# Designing a minibinder against a death-on-curing family toxin

The target is a death-on-curing family toxin from a type II toxin-antitoxin system of Chloroflexota; the sequence may be one domain of the protein.

Target sequence: MMIRFLSEAIILAIHDDQIRLYGGKYGVRDASALDSALHMPQAQFSGQFLHSTIFHMAAAYGFHLSQNHPFLDGNKRTAGMAMFTFLQLNDLEPTATEIDYYQAMMAVASGSMSKEQLTDWLQTATHGIPPEIA

Starting design, an 86-residue minibinder: SEAEEARKELDALLKELKAKADDPNATEEEVKKAINDFIDSQPPENRKKFEKAKNVFESSGGDPKRAVVEAGFVQTLLKVEELLAQ

The two are predicted to dock like this:
Amino acid sequence: MMIRFLSEAIILAIHDDQIRLYGGKYGVRDASALDSALHMPQAQFSGQFLHSTIFHMAAAYGFHLSQNHPFLDGNKRTAGMAMFTFLQLNDLEPTATEIDYYQAMMAVASGSMSKEQLTDWLQTATHGIPPEIA
Amino acid sequence: SEAEEARKELDALLKELKAKADDPNATEEEVKKAINDFIDSQPPENRKKFEKAKNVFESSGGDPKRAVVEAGFVQTLLKVEELLAQ
């Protein structure tokens, strides 16, 4: 199965919904920072993905969206929902709650959780057989 | 689309849960019933989409504020599925 990555349109829709649901200011603060964060999960070197598992790719969305701070508000909530959506889109079943996802994003933002630790957490918080990455 | 229809049906549950979250007289049993009735009314193909809301209910003891948050997660996912279907 081919990996389905999140487009900018999908991330913007996620952001709009997170602001609608939880408040804050709509909008992109830094379009270059957004573009960078969205390309990291599918980034390749010498024909190989830099993020070698679906969980590592999901973690890259969460880590880089939260760290790059591309939106005026809702960066952590958008980052958390991006990871959730990516896993669901690729036929995996997240088992953690929204609050758990937000707490993971707070830990990333504070520097207490690395991208690798986030990857490991996602693997324990997800059911299903991940697709093979070619 | 099925995702659009499911989102509209979830909107009614979300309104009910929000009302119960603001009502000091609402009981955890009323929240549990509202969620279970909604899930039981869904076609089997939609069950995965609403498992998160049910899991929040089971883990929170019927806390309506947590249930609202998790239903919002599901609603956003359904909107994304609508966009992907276009």
């Amino acid at each position: 199965m081919m990996i389905r990555f999140l487009s900018e349109a999908i991330i913007l829709a996620i952001h709009d919904d997170q602001i609608r649901l939880y408040g804050g200011k709509y909008g992109v603060r830094d379009a270059s920072a957004l573009d960078s964060a969205l390309h990291m999960p599918q980034a390749q070197f010498s024909g190989q993905f830099l993020h070698s598992t679906i969980f590592h790719m999901a973690a890259a969305y969460g880590f880089h969206l939260s760290q790059n701070h591309p939106f005026l508000d809702g960066n952590k909530r958008t980052a958390g929902m991006a990871m959730f959506t990516f896993l669901q889109l690729n036929d995996l079943e997240p088992t953690a709650t929204e609050i758990d996802y937000y707490q993971a994003m707070m830990a990333v933002a504070s520097g207490s959780m690395s991208k690798e630790q986030l990857t490991d957490w996602l693997q324990t918080a997800t059911h299903g057989i991940p697709p093979e990455i070619a | 689309s099925e995702a659009e229809e499911a989102r509209k049906e979830l909107d009614a549950l979300l309104k009910e849960l929000k009302a119960k979250a603001d009502d000091p007289n609402a009981t955890e049993e009323e929240v549990k019933k509202a969620i279970n009735d909604f899930i039981d009314s869904q076609p089997p193909e939609n069950r995965k989409k609403f498992e998160k809301a049910k899991n929040v209910f089971e883990s929170s003891g019927g806390d309506p504020k947590r249930a609202v948050v998790e239903a919002g997660f599901v609603q956003t996912l359904l909107k994304v599925e609508e966009l992907l279907a276009q």

The site on the target is mostly helical. It includes nonpolar Ile10, Ile14, Leu21, Met81 and Phe84, acidic Asp17 and Glu98, and a loop bearing Ala96 and Thr97.

All structures and binding outcomes here are computed, not measured. Each step makes a change to the working design, the best one so far. At first this is the starting design, which has no reliable modelled position on the target.

1. What does Phe73Lys, in the binder's fourth helix, do? Result: It is predicted to impair binding. An aromatic ring gives way to a flexible, positively charged chain. Neither version is placed reliably on the target, so contacts cannot explain the difference. Phe73 stays.

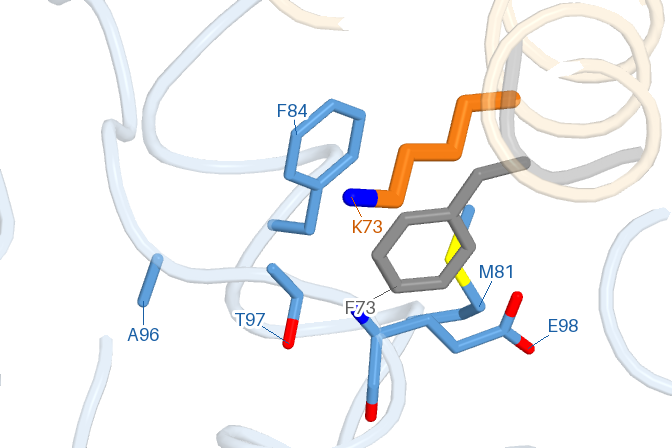
Phe73Lys is shown with the old side chain gray, the new one orange, and target Met81, Phe84 and Ala96 to Glu98 blue. Throughout, dashed lines are the polar contacts of just the one model drawn; the discussion ignores those that don't recur across predictions.

2. How does Val80Leu, farther along helix 4, fare? Result: The variant is expected to be a weaker binder. Leucine is still nonpolar but one carbon larger. With both placements uncertain, the cause is unclear, and valine is kept.

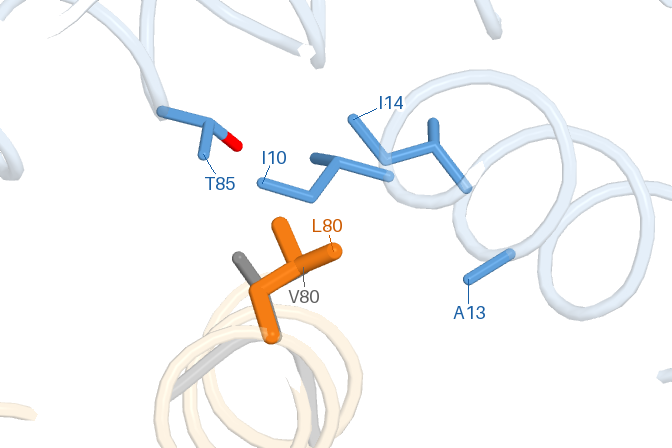
Val80Leu appears with target Ile10, Ala13, Ile14 and Thr85.

3. What follows from Thr76Arg in the same helix? Result: The predicted effect is negative. A small hydroxyl-bearing residue becomes long and charged, again with no dependable contacts to compare. The working design is unchanged.

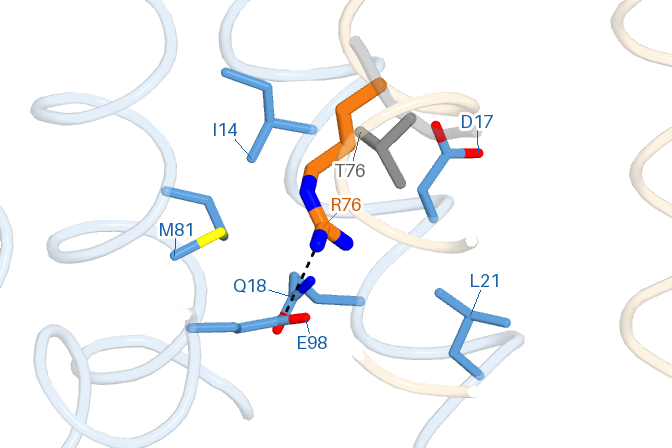
Thr76Arg is drawn among target residues including Ile14, Asp17 and Met81.

4. What happens with Val69Ala, also in helix 4? Result: It is predicted to improve binding greatly. The binder now takes a well-defined position, with its Ala69 against target Glu98. Removing two methyl groups probably lets the helix settle closer to the target. Ala69 enters the working design.

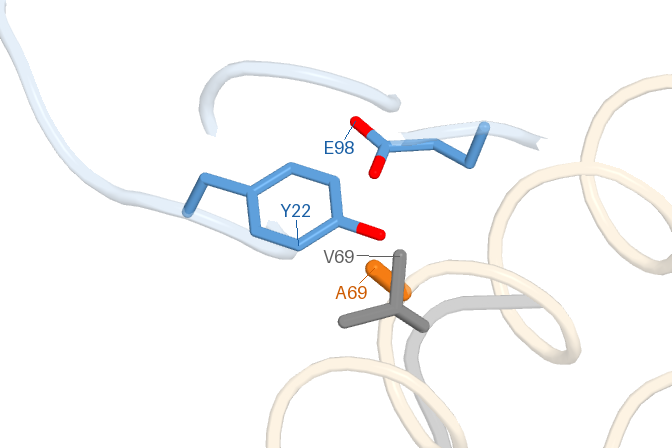
Val69Ala appears beside target Tyr22 and Glu98.

5. How does Ala69Ile compare? Result: The modelled interaction gets much weaker. Alanine rests against target Glu98, whereas isoleucine leaves the binder's position uncertain. Isoleucine and valine both branch next to the backbone, so their shared behavior suggests that this spot has little room. Alanine is retained.

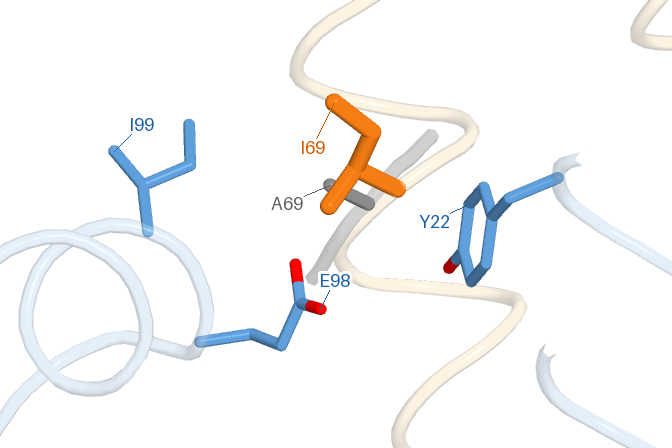
Ala69Ile is shown with target Tyr22, Glu98 and Ile99.

6. What is the effect of Glu70Thr, one residue along? Result: The predicted effect is strongly negative. Binder Glu70 lies against target Thr97 and hydrogen-bonds to the backbone of target Glu98. Threonine may lack the reach to do the same, and no reliable complex emerges. Glu70 stays.

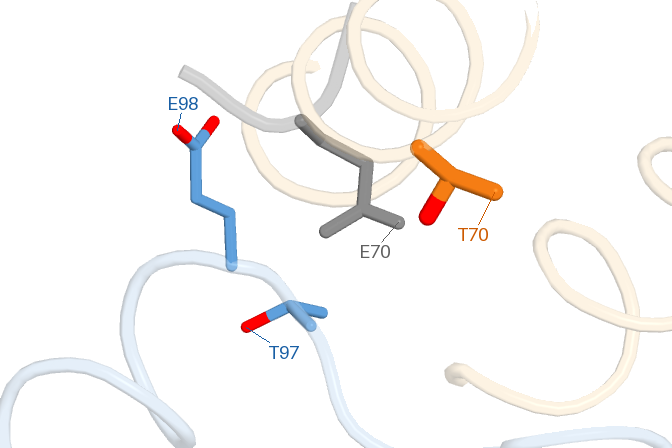
Glu70Thr is drawn with target Thr97 and Glu98.

7. What does Val56His, in helix 3, do? Result: A much weaker binder is expected. Valine touches target Thr97, and the histidine variant cannot be placed with confidence. Its larger, more polar ring may fit poorly beside the target loop. The change is dropped.

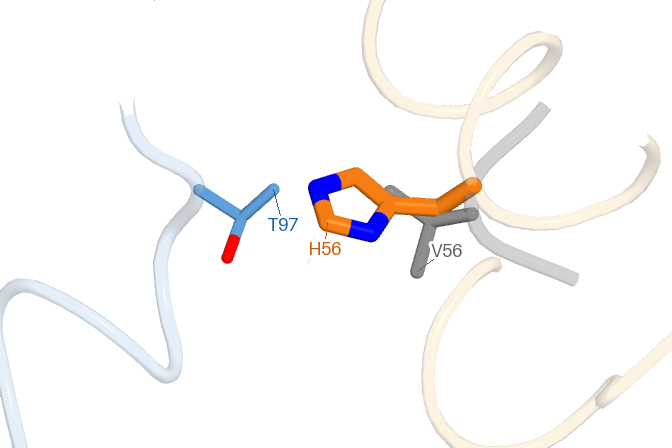
Val56His is shown by target Thr97, with the variant laid onto the earlier design's pose.

8. How does Lys52Tyr, also in helix 3, turn out? Result: It is predicted to impair binding. Both residues hydrogen-bond to the backbone of target Ala96, and tyrosine adds contacts with target Phe84, Pro94 and Thr95. However, binder Ala69 loses its contact with target Glu98, while binder Glu70 presses against that same acidic residue. These costs may outweigh both the added packing and the relief of like-charge pairings elsewhere (binder Asp11 with target Asp17, binder Lys79 with target Arg20). Lys52 remains.

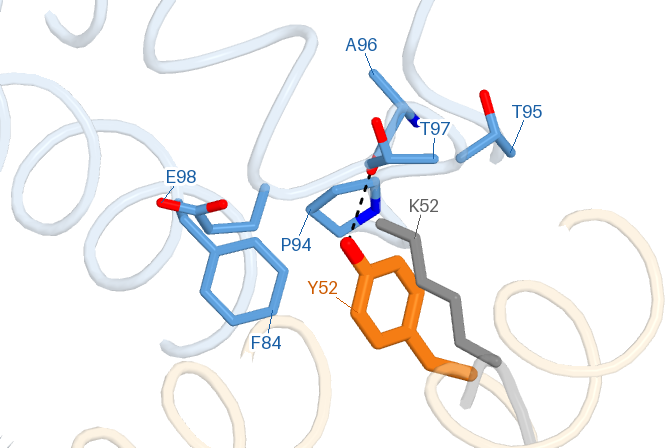
Lys52Tyr appears with target Phe84 and Pro94 to Glu98, the old binder laid onto the new pose.

9. What comes of Val80Tyr in helix 4? Result: The modelled interaction gets far weaker. Valine nestles among target Ile10, Ile14 and Thr85, while tyrosine yields no trustworthy arrangement. Its ring is probably too large for this mostly nonpolar patch. Valine is kept.

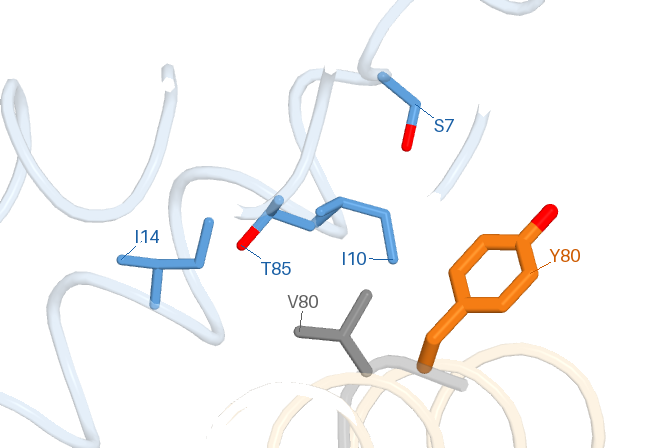
Val80Tyr is drawn with target Ser7, Ile10, Ile14 and Thr85.

10. How does the design respond to Gly72Leu in helix 4? Result: The change is predicted to impair binding severely. Glycine only grazes target Leu21, and with leucine the binder has no clear placement. Light contact need not mean room for a large side chain. Gly72 stays.

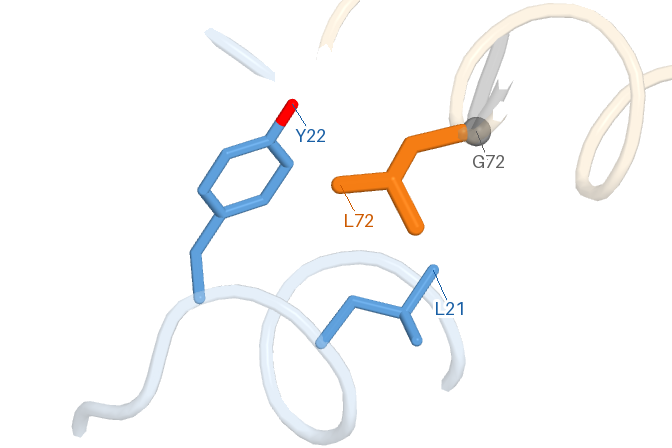
Gly72Leu is shown beside target Leu21 and Tyr22.

11. What happens with Phe73Gly? Result: This variant is expected to be a far weaker binder. The phenylalanine contacts target Gly80, Met81, Phe84, Glu98 and Tyr101. Glycine offers no side chain to replace it and may also loosen the helix, which could explain why the placement becomes unreliable. The change is discarded.

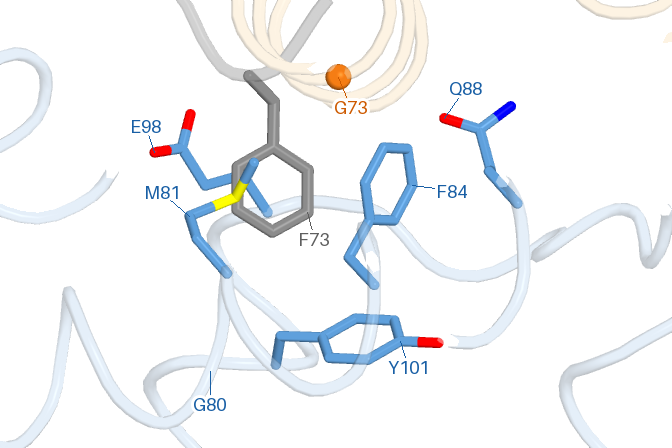
Phe73Gly appears among target residues including Met81, Phe84, Glu98 and Tyr101.

12. What does the charge reversal Glu70Arg do? Result: Its predicted effect is strongly negative. Glutamate's contact with target Thr97 and its bond to the target Glu98 backbone give way to an uncertain complex. A positive charge might seem suited to a neighbor of Glu98, but the fit to the backbone appears to matter more. Glu70 is retained.

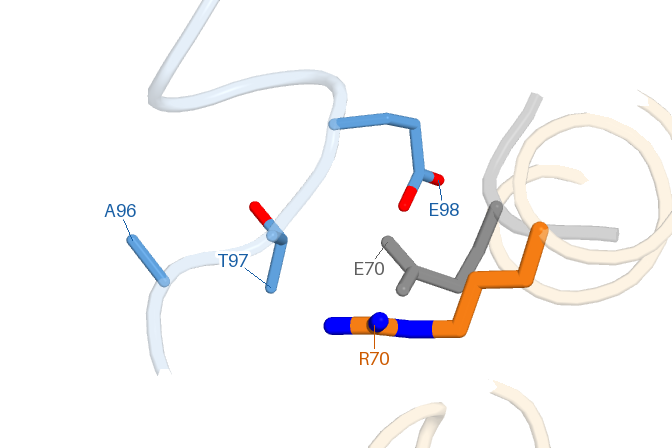
Glu70Arg is drawn with target Ala96, Thr97 and Glu98.

13. How does Phe73Arg fare? Result: The modelled interaction gets stronger. Arginine keeps the contacts with target Met81, Phe84 and Glu98 and gives up those with Gly80 and Tyr101. It also touches target Thr97 and hydrogen-bonds to the loop backbone at Ala96 and Thr97. Elsewhere, binder Asp11 is no longer close to the like charge of target Asp17, although binder Val56 and Val80 lose touch with target Thr97 and Ile14, respectively. Arginine probably helps by combining a long stem for packing with a head that can donate several hydrogen bonds. Lysine lacks that broad head, though step 1 also differs in having valine at binder position 69. Arg73 joins Ala69 in the working design.

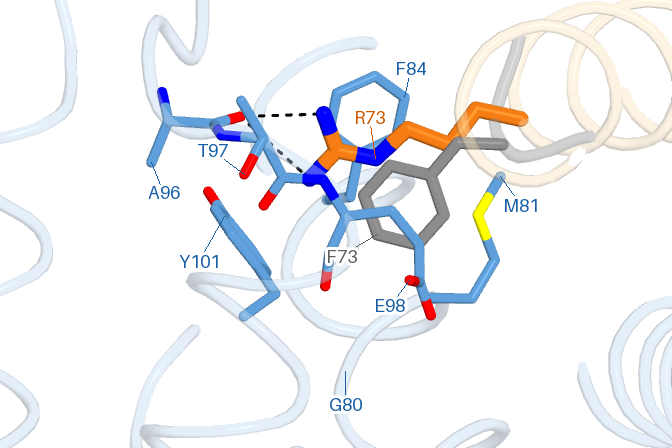
Phe73Arg is shown with target residues including Met81, Phe84, Ala96, Thr97 and Glu98.

14. What follows from Leu84Glu, near the end of helix 4? Result: It is predicted to impair binding greatly. Leucine lies against target Ile10 and Leu89, and the glutamate variant has no dependable position. A charged group is probably a poor partner for these hydrocarbon side chains. Leu84 stays.

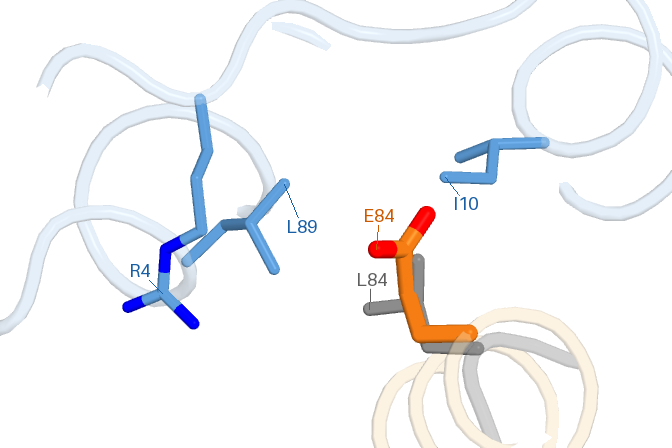
Leu84Glu appears with target Arg4, Ile10 and Leu89.

15. What is the effect of Thr76Lys? Result: A much weaker binder is expected. Threonine fits against target Ile14, Asp17 and Met81 and hydrogen-bonds to Asp17. Lysine could in principle pair with that acid, yet no reliable complex forms in the model. Together with step 3, this suggests that long, positive side chains do not fit here. Threonine is kept.

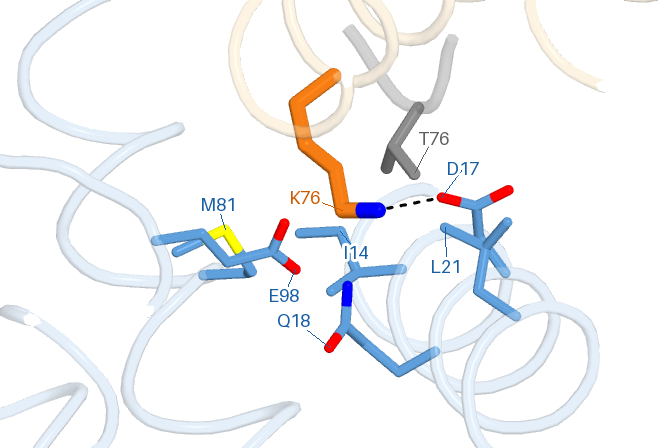
Thr76Lys is drawn among target residues including Ile14, Asp17 and Met81.

16. How does Gly72Ala turn out? Result: The predicted effect is negative. Glycine brushes target Leu21, and alanine makes only glancing contact with Leu21 and Tyr22, so the contacts do not explain the loss. The penalty is smaller than with leucine, which is consistent with limited space. Glycine remains.

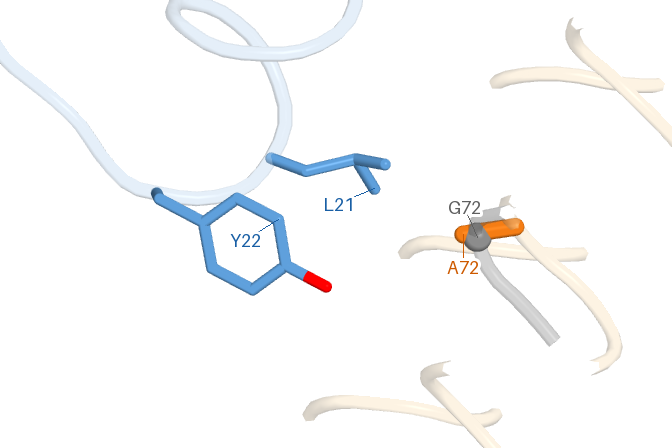
Gly72Ala is shown with target Leu21 and Tyr22.

17. What does Val80Leu do now that the binder carries Ala69 and Arg73? Result: The modelled interaction gets much weaker. Valine contacts target Ile10 and Thr85, while leucine leaves the placement in doubt. As with tyrosine, extra bulk is the likely problem, even when it is wholly nonpolar. Val80 stays.

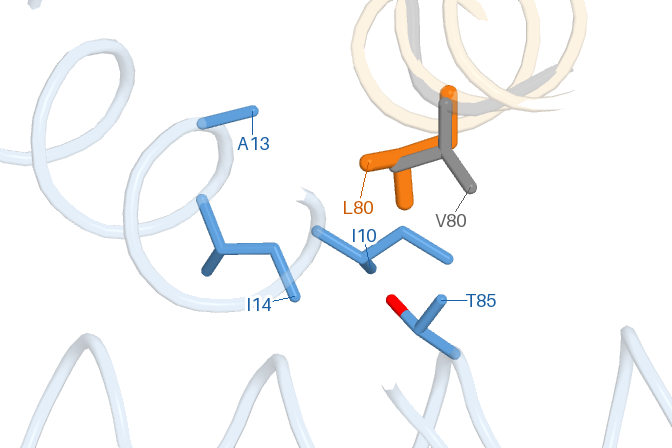
Val80Leu appears beside target Ile10, Ala13, Ile14 and Thr85.

18. What comes of Glu70His? Result: It is predicted to impair binding severely. Glutamate touches target Thr97 and bonds to the target Glu98 backbone, but histidine gives no reliable arrangement. Threonine, arginine and histidine all fall far short, suggesting that glutamate's particular reach and hydrogen-bond acceptors matter. The change is dropped.

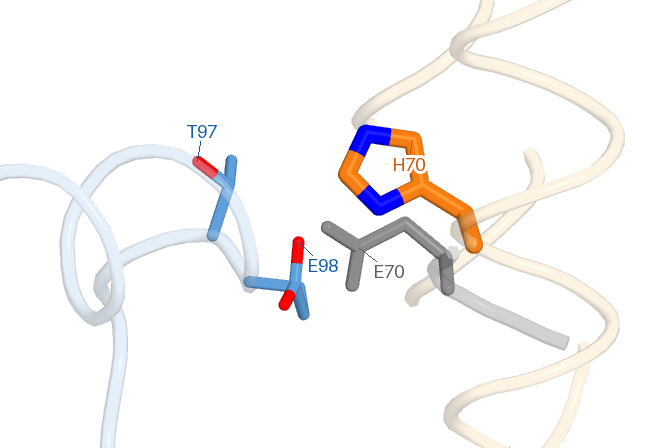
Glu70His is drawn with target Thr97 and Glu98, the variant laid onto the earlier design's pose.

19. How does Lys79His, in helix 4, fare? Result: The variant is expected to be a stronger binder. Lysine touches target Ala13 and forms a salt bridge with target Asp17. Histidine lies against both and hydrogen-bonds to Asp17, while binder Lys18 and Val68 gain contacts with target Leu21. The added packing may more than repay the lost salt bridge. His79 is carried forward.

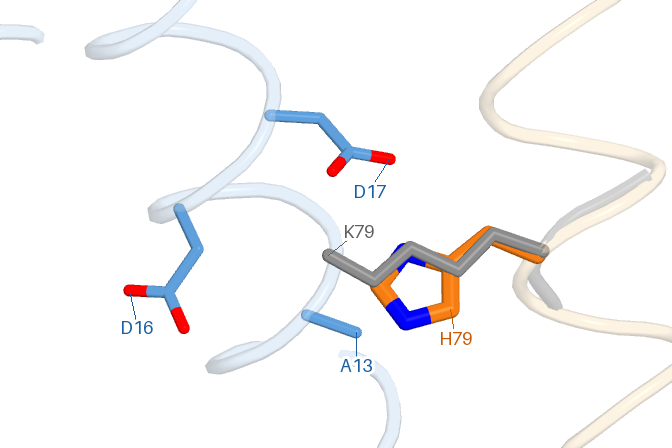
Lys79His is shown with target Ala13, Asp16 and Asp17.

The best design overall is Val69Ala + Phe73Arg + Lys79His. It has a confidently modelled interface and is expected to be a far stronger binder than the starting design.

Final sequence: SEAEEARKELDALLKELKAKADDPNATEEEVKKAINDFIDSQPPENRKKFEKAKNVFESSGGDPKRAVAEAGRVQTLLHVEELLAQ

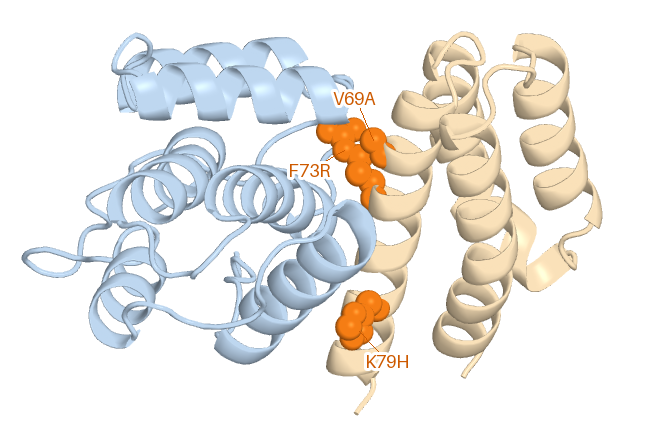
The whole final complex shows the target in pale blue, the binder in pale orange, and the side chains of Val69Ala + Phe73Arg + Lys79His as orange spheres.

Against this target, the predictions favor an interface carried by binder helix 4. Near the target loop, they favor a small alanine at binder position 69, glutamate at 70 to bond to the target Glu98 backbone, and arginine at 73 to combine packing with backbone hydrogen bonds. Facing target Asp17, they prefer compact hydrogen-bonding residues, threonine at 76 and histidine at 79, over lysine.

Nonpolar binder residues supply much of the rest: Leu77 meets target Met81, Phe84, Thr85 and Gln88, while Val80, Leu83 and Leu84 gather around target Ile10. Binder Val68, with Leu14 and Lys18 from helix 1, contacts target Leu21. Of these binder residues, only Val80 and Leu84 are tested directly.

In the binder, the predictions disfavor extra bulk at 69, 72 and 80, glycine at 73, long positive side chains at 76, glutamate at 84, histidine at 56, tyrosine at 52, and every replacement tried for Glu70. Overall they favor close fit and well-placed hydrogen bonds over added size or opposite charge alone.